A tyrosine stands on a helix of the target, a transcriptional regulator of the PadR family, offering a partner both a flat ring and a hydroxyl. Nearby strands and loops mix aliphatic side chains with charged ones. The binder aimed at this site is a nanobody of 116 residues.

Target sequence: MNRNPQLPLTETVYYILLALIEPAHGYVIMSRVEAMSDGAVRLAPGTLYGALENLVKQRLIVRVESPDPRRKVYVITQEGYATLAQDAERMSHMVRIFEQTRGGAQHS

Starting nanobody: QLQLVESGGGLVQAGGSLRLSCTASGSTTQIGWFRQGPGKEREFVAYIYIEIGRTYYADSVKGRFTISRDNAKNTLYLQMNSLKSEDTAVYYCAALDESPSATLVWGKGTRVTVSS

Modelled complex:
């Protein structure tokens, strides 16, 4: 069983990738991340752009070219989406095992 | 080398419909539509992740626009219904280049004008 070596995602990266399923620029990304995480993840601009740069290098997101160079728009790539989905499935499995264990229904 | 050619733009009355096409000359994993209105920044309209088969729409077009793809023709469509003057823009097809650079490739655009 090969696990994706990019997993697990950090909580911050997880929410940034979710926020970029639809294309977005910095202020929108920060707002979406904060909203989706119920305030648990709040990103300063410098931290956000450092993370975005790293995600571009990993090919998990791509920068959208724009006629206004001051507006940096990003979107998740298909590889980024697949990585995000695999991490969500990993966490879903962990939740299923927790529920089985605490319910006393063991050994299937 | 991935190249994109849009067509189907034109003049249409508010409330009307128009269908845009984008033919790709290579393979891509994700493709979509962006638009740029007069004096405005280029904005996202709709996008499809081909292998996953998921589509996404900007809030301003949800319920009015439908993105679809014909795999046999390597052609992306944008069906635009209930058009508004705010939809007036040059519409661009964009697709992810699968090169190591992983950048978006853009078509030259097709102009849509919605008259009142």
């Amino acid at each position: 069983m090969n696990r994706n070596p990019q997993l697990p995602l950090t909580e911050t990266v997880y929410y940034i990738l979710l926020a970029l399923i639809e294309p977005a620029h910095g202020y929108v990304i920060m707002s979406r991340v904060e909203a989706m995480s119920d305030g648990a993840v709040r990103l300063a601009p410098g931290t956000l752009y450092g993370a975005l740069e790293n995600l571009v290098k990993q090919r998990l997101i791509v920068r959208v070219e724009s006629p206004d160079p001051r507006r940096k728009v990003y979107v998740i790539t298909q590889e980024g989406y697949a990585t995000l989905a695999q991490d969500a499935e990993r966490m879903s499995h962990m939740v299923r095992i927790f529920e089985q264990t605490r319910g006393g229904a063991q050994h299937s | 080398q991935l190249q994109l050619v849009e067509s189907g733009g034109g003049l249409v009355q508010a409330g009307g419909s128009l269908r845009l096409s984008c033919t790709a000359s290579g393979s891509t994993t994700q493709i979509g539509w962006f638009r740029q209105g007069p004096g405005k920044e280029r904005e996202f309209v709709a996008y499809i992740y081909i292998e996953i088969g998921r589509t996404y729409y900007a809030d301003s077009v949800k319920g009015r626009f439908t993105i679809s793809r014909d795999n046999a023709k390597n052609t992306l469509y944008l069906q635009m219904n209930s058009l508004k003057s705010e939809d007036t823009a040059v519409y661009y097809c964009a697709a992810l280049d699968e090169s190591p650079s992983a950048t978006l490739v853009w078509g030259k655009g097709t102009r849509v004008t919605v008259s009142s």

Every structure and every change in binding described here is computed rather than measured. Residues are numbered sequentially along each chain, not by an antibody scheme. Each candidate is made from the best design so far, called the parent. The first parent is the starting nanobody, which cannot be placed on the target with confidence.

## Candidate 1: A102L

The A102L variant, set against the parent, is a stronger predicted binder. The nanobody now takes a defined position, with L102, in CDR3, lying against the target's R59 and V62. Leucine probably reaches a nonpolar patch, formed by the valine and the arginine's stem, that alanine is too short to cover. This candidate becomes the parent.

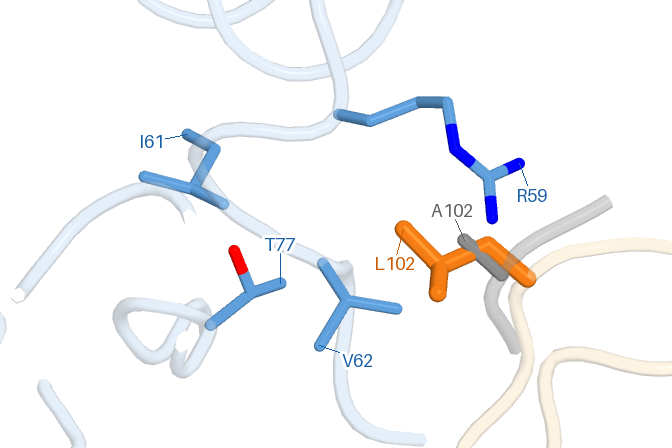
A102L, with the old side chain in gray, the new one in orange, and target residues R59, I61, V62 and T77 in blue. These views use one predicted model apiece and draw its polar contacts as dashes; a bond that most other predictions lack is treated as absent in the text.

## Candidate 2: T29D and T103L

Together, T29D and T103L are predicted to be very unfavorable for binding. In the parent, T29 of CDR1 rests on the target's Q78, while T103 only grazes its V62. The variant has no reliable placement, so the new charge, the added bulk or both could be responsible.

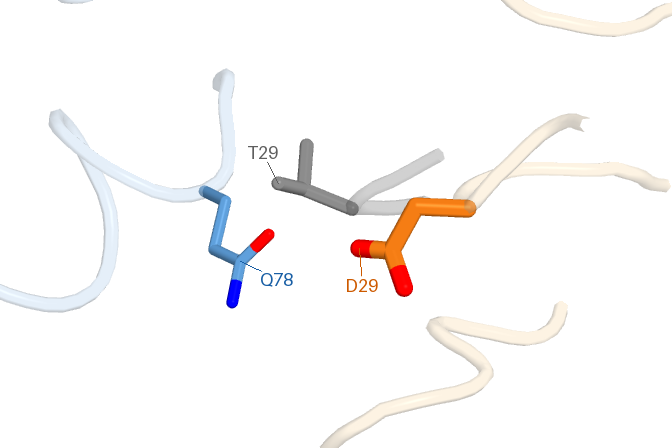
T29D beside the target's Q78.

## Candidate 3: I52K and L104V

Introducing I52K and L104V is expected to lower binding. The parent's I52, in CDR2, lies against the target's helical Q78 and Y81, and L104 covers the target's V64. One substitution brings a charge to a packing contact and the other shortens a side chain. Either might explain why the complex becomes uncertain.

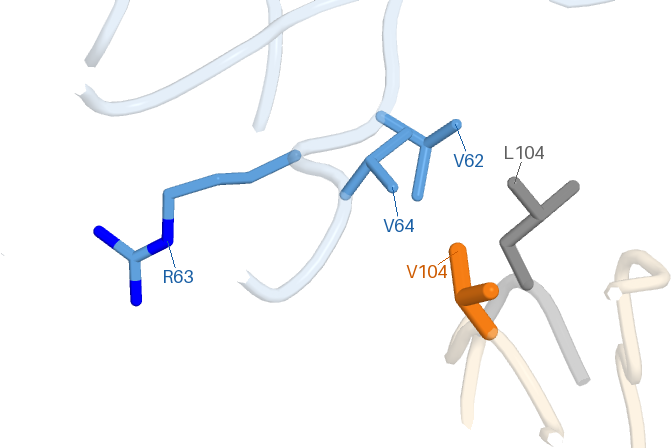
L104V with target residues V62, R63 and V64.

## Candidate 4: I52P

The I52P variant is a weaker predicted binder than the parent. No dependable arrangement replaces the one in which I52 meets the target's Q78 and Y81. Proline has less reach and restricts the backbone, so it may disturb both the contact and the shape of CDR2.

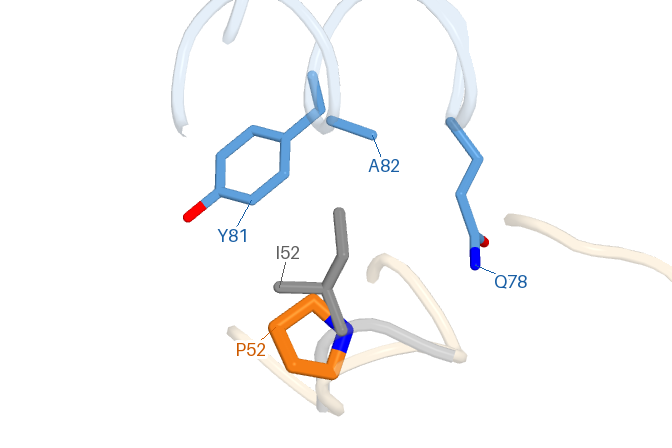
I52P near target residues Q78, Y81 and A82.

## Candidate 5: Y56W

Y56W is computed to be unfavorable for binding. Tryptophan keeps the tyrosine's contacts with the target's I21 and Y81 but loses its hydrogen bond to Y81. Elsewhere, the binder's Y49 trades contact with Y81 for T77, and its E41 parts from the target's R71. The larger ring seems to cost a polar contact and unsettle the fit.

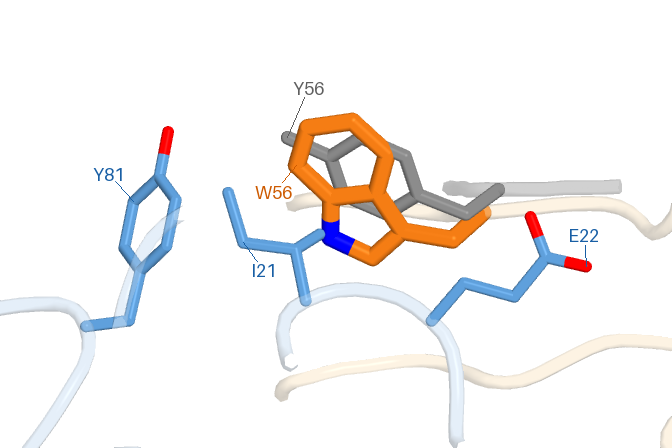
Y56W with target residues I21, E22 and Y81.

## Candidate 6: Q30M and Y49W

Introducing Q30M and Y49W is predicted to lower binding sharply. In the parent, both residues hydrogen-bond to the target's backbone, Q30 at I76 and Q78, and Y49 at I21 and I76. Methionine lacks the amide, and tryptophan is bulkier and lacks the hydroxyl. The variant cannot be placed reliably, and the two effects cannot be separated.

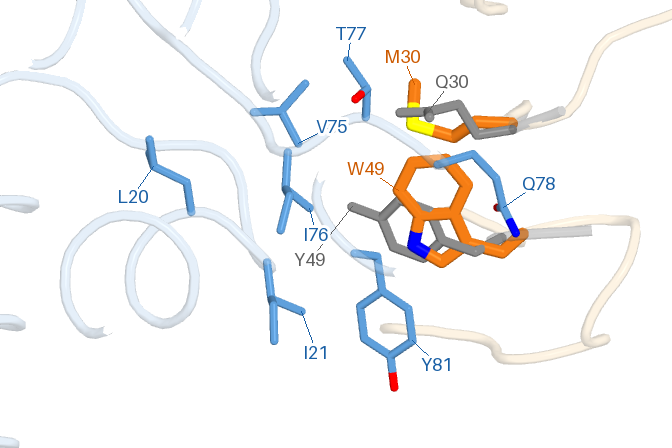
Q30M and Y49W among target residues including I21, I76, T77, Q78 and Y81.

## Candidate 7: Q30T

Set against the parent, the Q30T variant is modelled as a much weaker binder. Q30 leans on the target's T77 while bonding to the backbone on either side of it, and with threonine no convincing complex forms. Threonine is polar too, so the likely requirement is an amide with glutamine's reach.

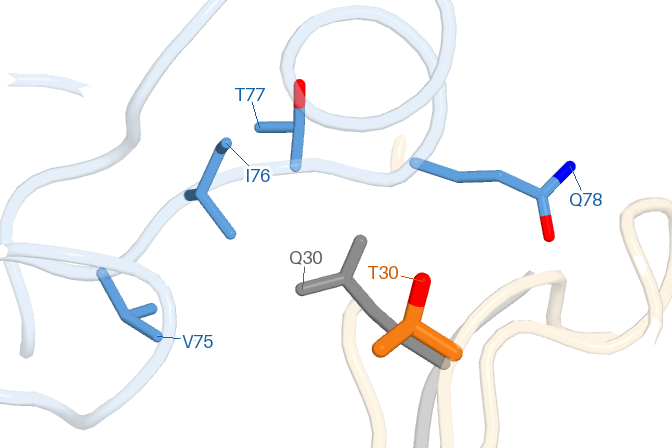
Q30T beside target residues V75, I76, T77 and Q78.

## Candidate 8: L102Q

L102Q is strongly unfavorable for predicted binding. Without leucine on the target's R59 and V62, the nanobody's position is again uncertain. Glutamine has the length that alanine lacks but ends in a polar group, which suggests that this patch needs both size and nonpolar character.

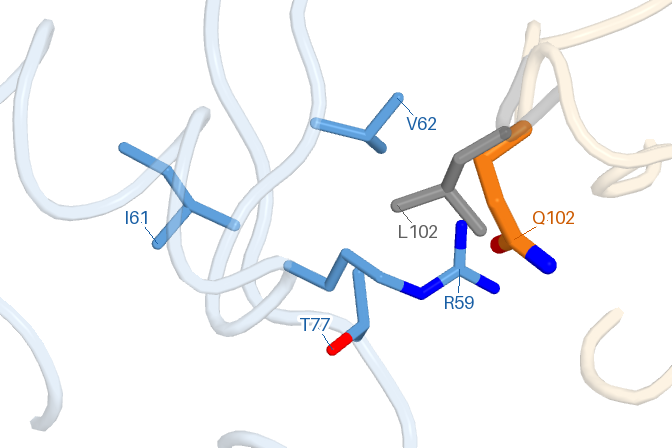
L102Q with target residues R59, I61, V62 and T77.

## Candidate 9: T29S

Introducing T29S is expected to leave binding essentially intact. Serine rests on the target's Q78 as threonine does, so the extra methyl appears to add little. With no clear gain, the parent keeps T29.

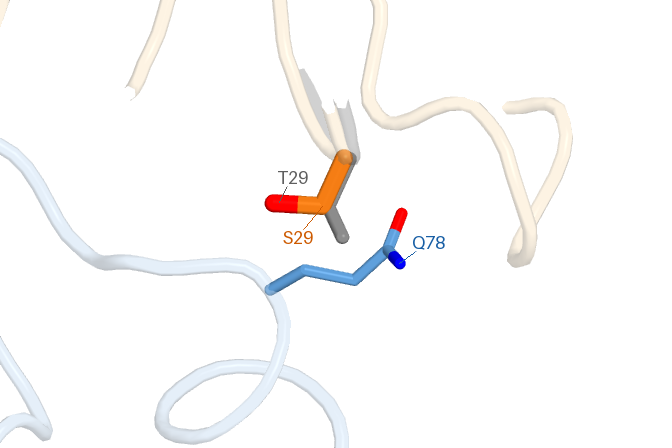
T29S next to the target's Q78.

## Candidate 10: Y49W and L102E

The variant carrying Y49W and L102E is a far weaker predicted binder than the parent. It gives up the hydroxyl that bonds to the target's I21 and I76, along with the leucine on the target's R59 and V62, and has no trustworthy placement. Glutamate might in principle pair with R59, but nothing here shows such a benefit. Neither substitution is tested alone.

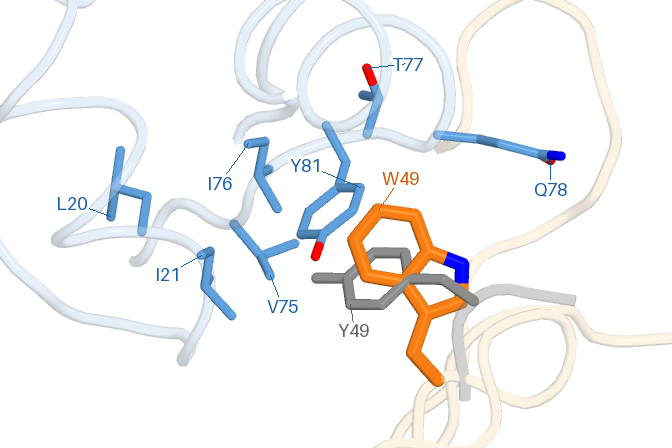
Y49W among target residues including I21, I76 and Y81.

## Candidate 11: Y49A

Y49A is predicted to be very unfavorable for binding. Alanine removes both the hydroxyl that bonds to the target's backbone and the ring that lies on its I76 and Y81, leaving the complex poorly defined. This CDR2 side chain appears important, though the result cannot say which part matters.

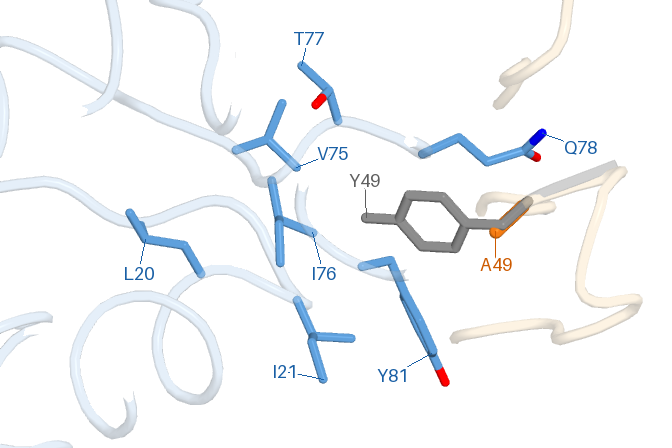
Y49A, laid onto the parent's pose, with target residues including I21, I76 and Y81.

## Candidate 12: R54P

Introducing R54P is computed to lower binding. R54 only brushes the target's Y81, so its contact hardly explains why the variant loses a reliable placement. Proline may instead distort the CDR2 backbone. The parent still carries A102L alone.

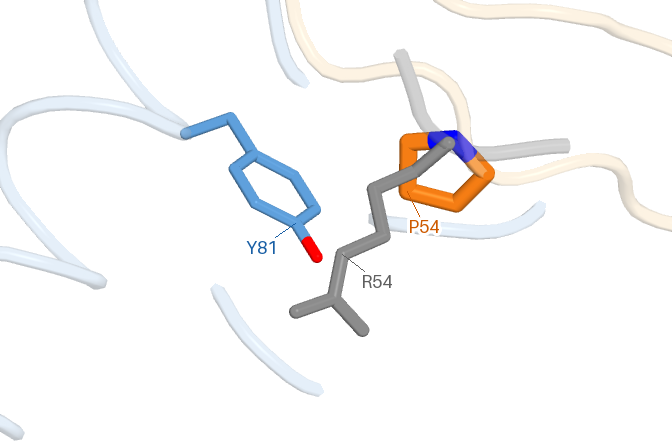
R54P near the target's Y81.

## Candidate 13: Y49F

The Y49F variant, set against the parent, is a much stronger predicted binder. The hydrogen bonds from position 49 to the target's I21 and I76 disappear, and the ring now lies on T77, Q78 and Y81. Meanwhile the binder's Y47 takes up a hydrogen bond to the I21 backbone and settles against I21 and V75.

A plausible reading is that losing the hydroxyl lets the ring sit better on the helix and makes room for Y47. A hydrogen bond in a model is therefore not necessarily worth keeping. This candidate becomes the parent.

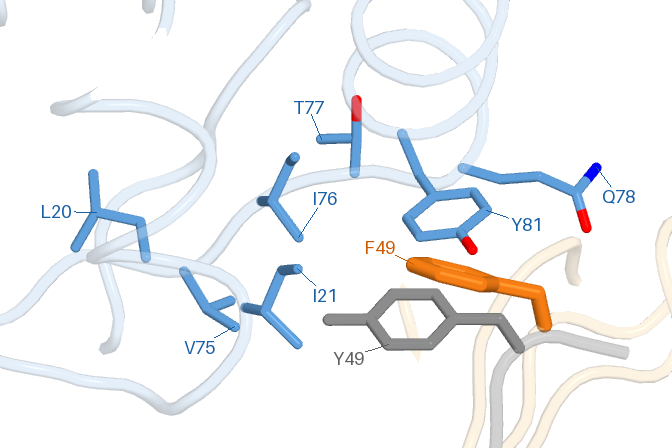
Y49F with target residues including I21, V75, I76, T77, Q78 and Y81.

## Candidate 14: F49H

F49H is strongly unfavorable for modelled binding. Phenylalanine covers the target's T77, Q78 and Y81, whereas histidine yields no well-defined complex. Its ring is smaller and more polar, so aromatic character alone seems insufficient here.

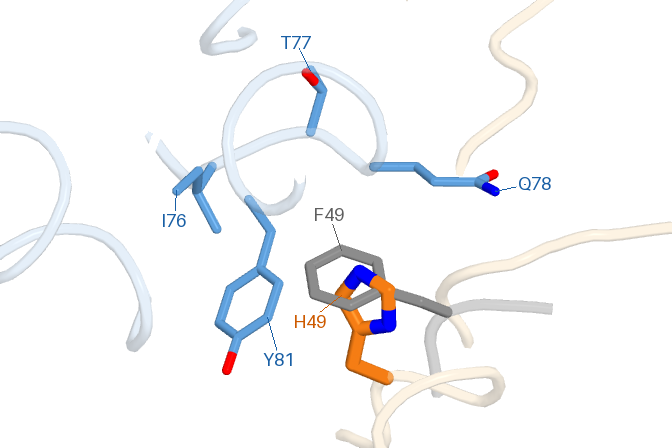
F49H beside target residues I76, T77, Q78 and Y81.

## Candidate 15: F49Y and S99G

Introducing F49Y and S99G is expected to lower binding greatly. Y49 regains its bonds to the target's backbone, and the binder's Y47 loses its hold on the target's I21 and V75. S99 has no steady contact, and G99 only skims the target's R59. Glycine may contribute, but the restored tyrosine is the likelier cause, since candidate 13 isolates that exchange in the opposite direction.

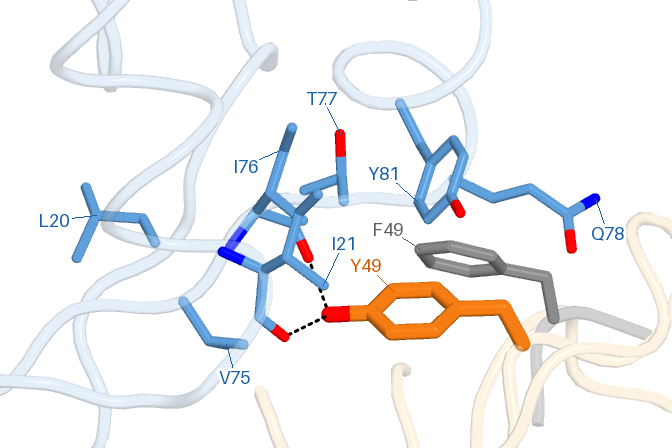
F49Y among target residues including I21, V75, I76 and Y81.

## Candidate 16: R54L and L104I

The variant with R54L and L104I is a stronger predicted binder than the parent. In this parent, R54 both lies against the target's Y81 and hydrogen-bonds to it, and L54 keeps only the packing. I104 touches the target's V62 as well as the V64 that leucine covers. The binder's Y56 also loses its hydrogen bond to Y81 and gains contact with the target's E22.

Better nonpolar fit may outweigh the lost hydrogen bonds, though neither substitution can be credited alone. Both are kept.

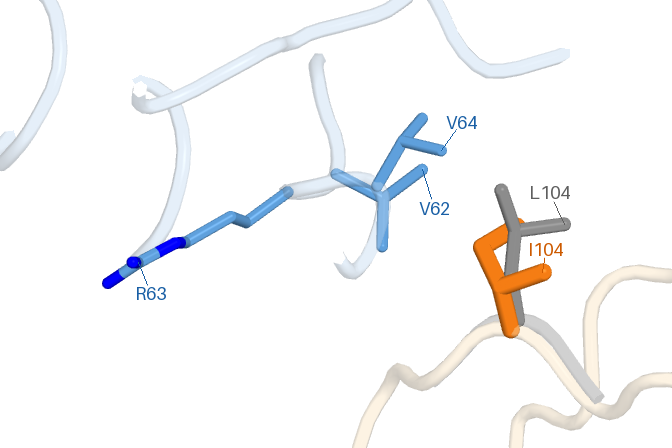
L104I with target residues V62, R63 and V64.

## What the target asks of a binder

The best design is candidate 16, which carries Y49F, R54L, A102L and L104I. It is predicted to bind far better than the starting nanobody, and its interface is modelled with confidence.

Final nanobody: QLQLVESGGGLVQAGGSLRLSCTASGSTTQIGWFRQGPGKEREFVAYIFIEIGLTYYADSVKGRFTISRDNAKNTLYLQMNSLKSEDTAVYYCAALDESPSLTIVWGKGTRVTVSS

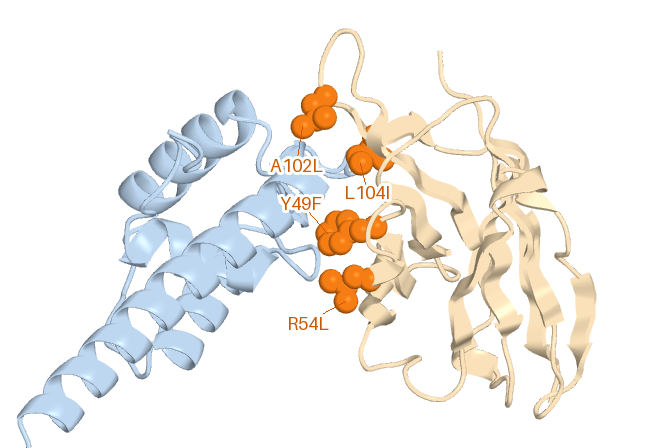
The whole final complex, with the target in pale blue, the binder in pale orange, and the side chains that differ from the start as orange spheres.

The predictions favor nonpolar cover over two areas of the target. Around its T77, Q78 and Y81, they prefer phenylalanine at binder position 49, supported by the aliphatic I52 and L54. Across its R59, V62 and V64, they prefer leucine at 102, accompanied in the best design by L96, I104 and W106.

Polar contacts are favored at particular places. The binder's Q30 bonds to the target's backbone at I76 and Q78, and its Y47 does so at I21. Tyrosine suits position 56 better than tryptophan, and the binder's E41 forms a salt bridge with the target's R71, although no substitution tests it. Position 29 accepts either threonine or serine.

The predictions disfavor proline at 52 or 54, threonine at 30, and alanine or glutamine at 102. At 49 they disfavor alanine, histidine and even tyrosine, whose hydrogen bonds appear to be worth less than the fit a plain phenyl ring allows.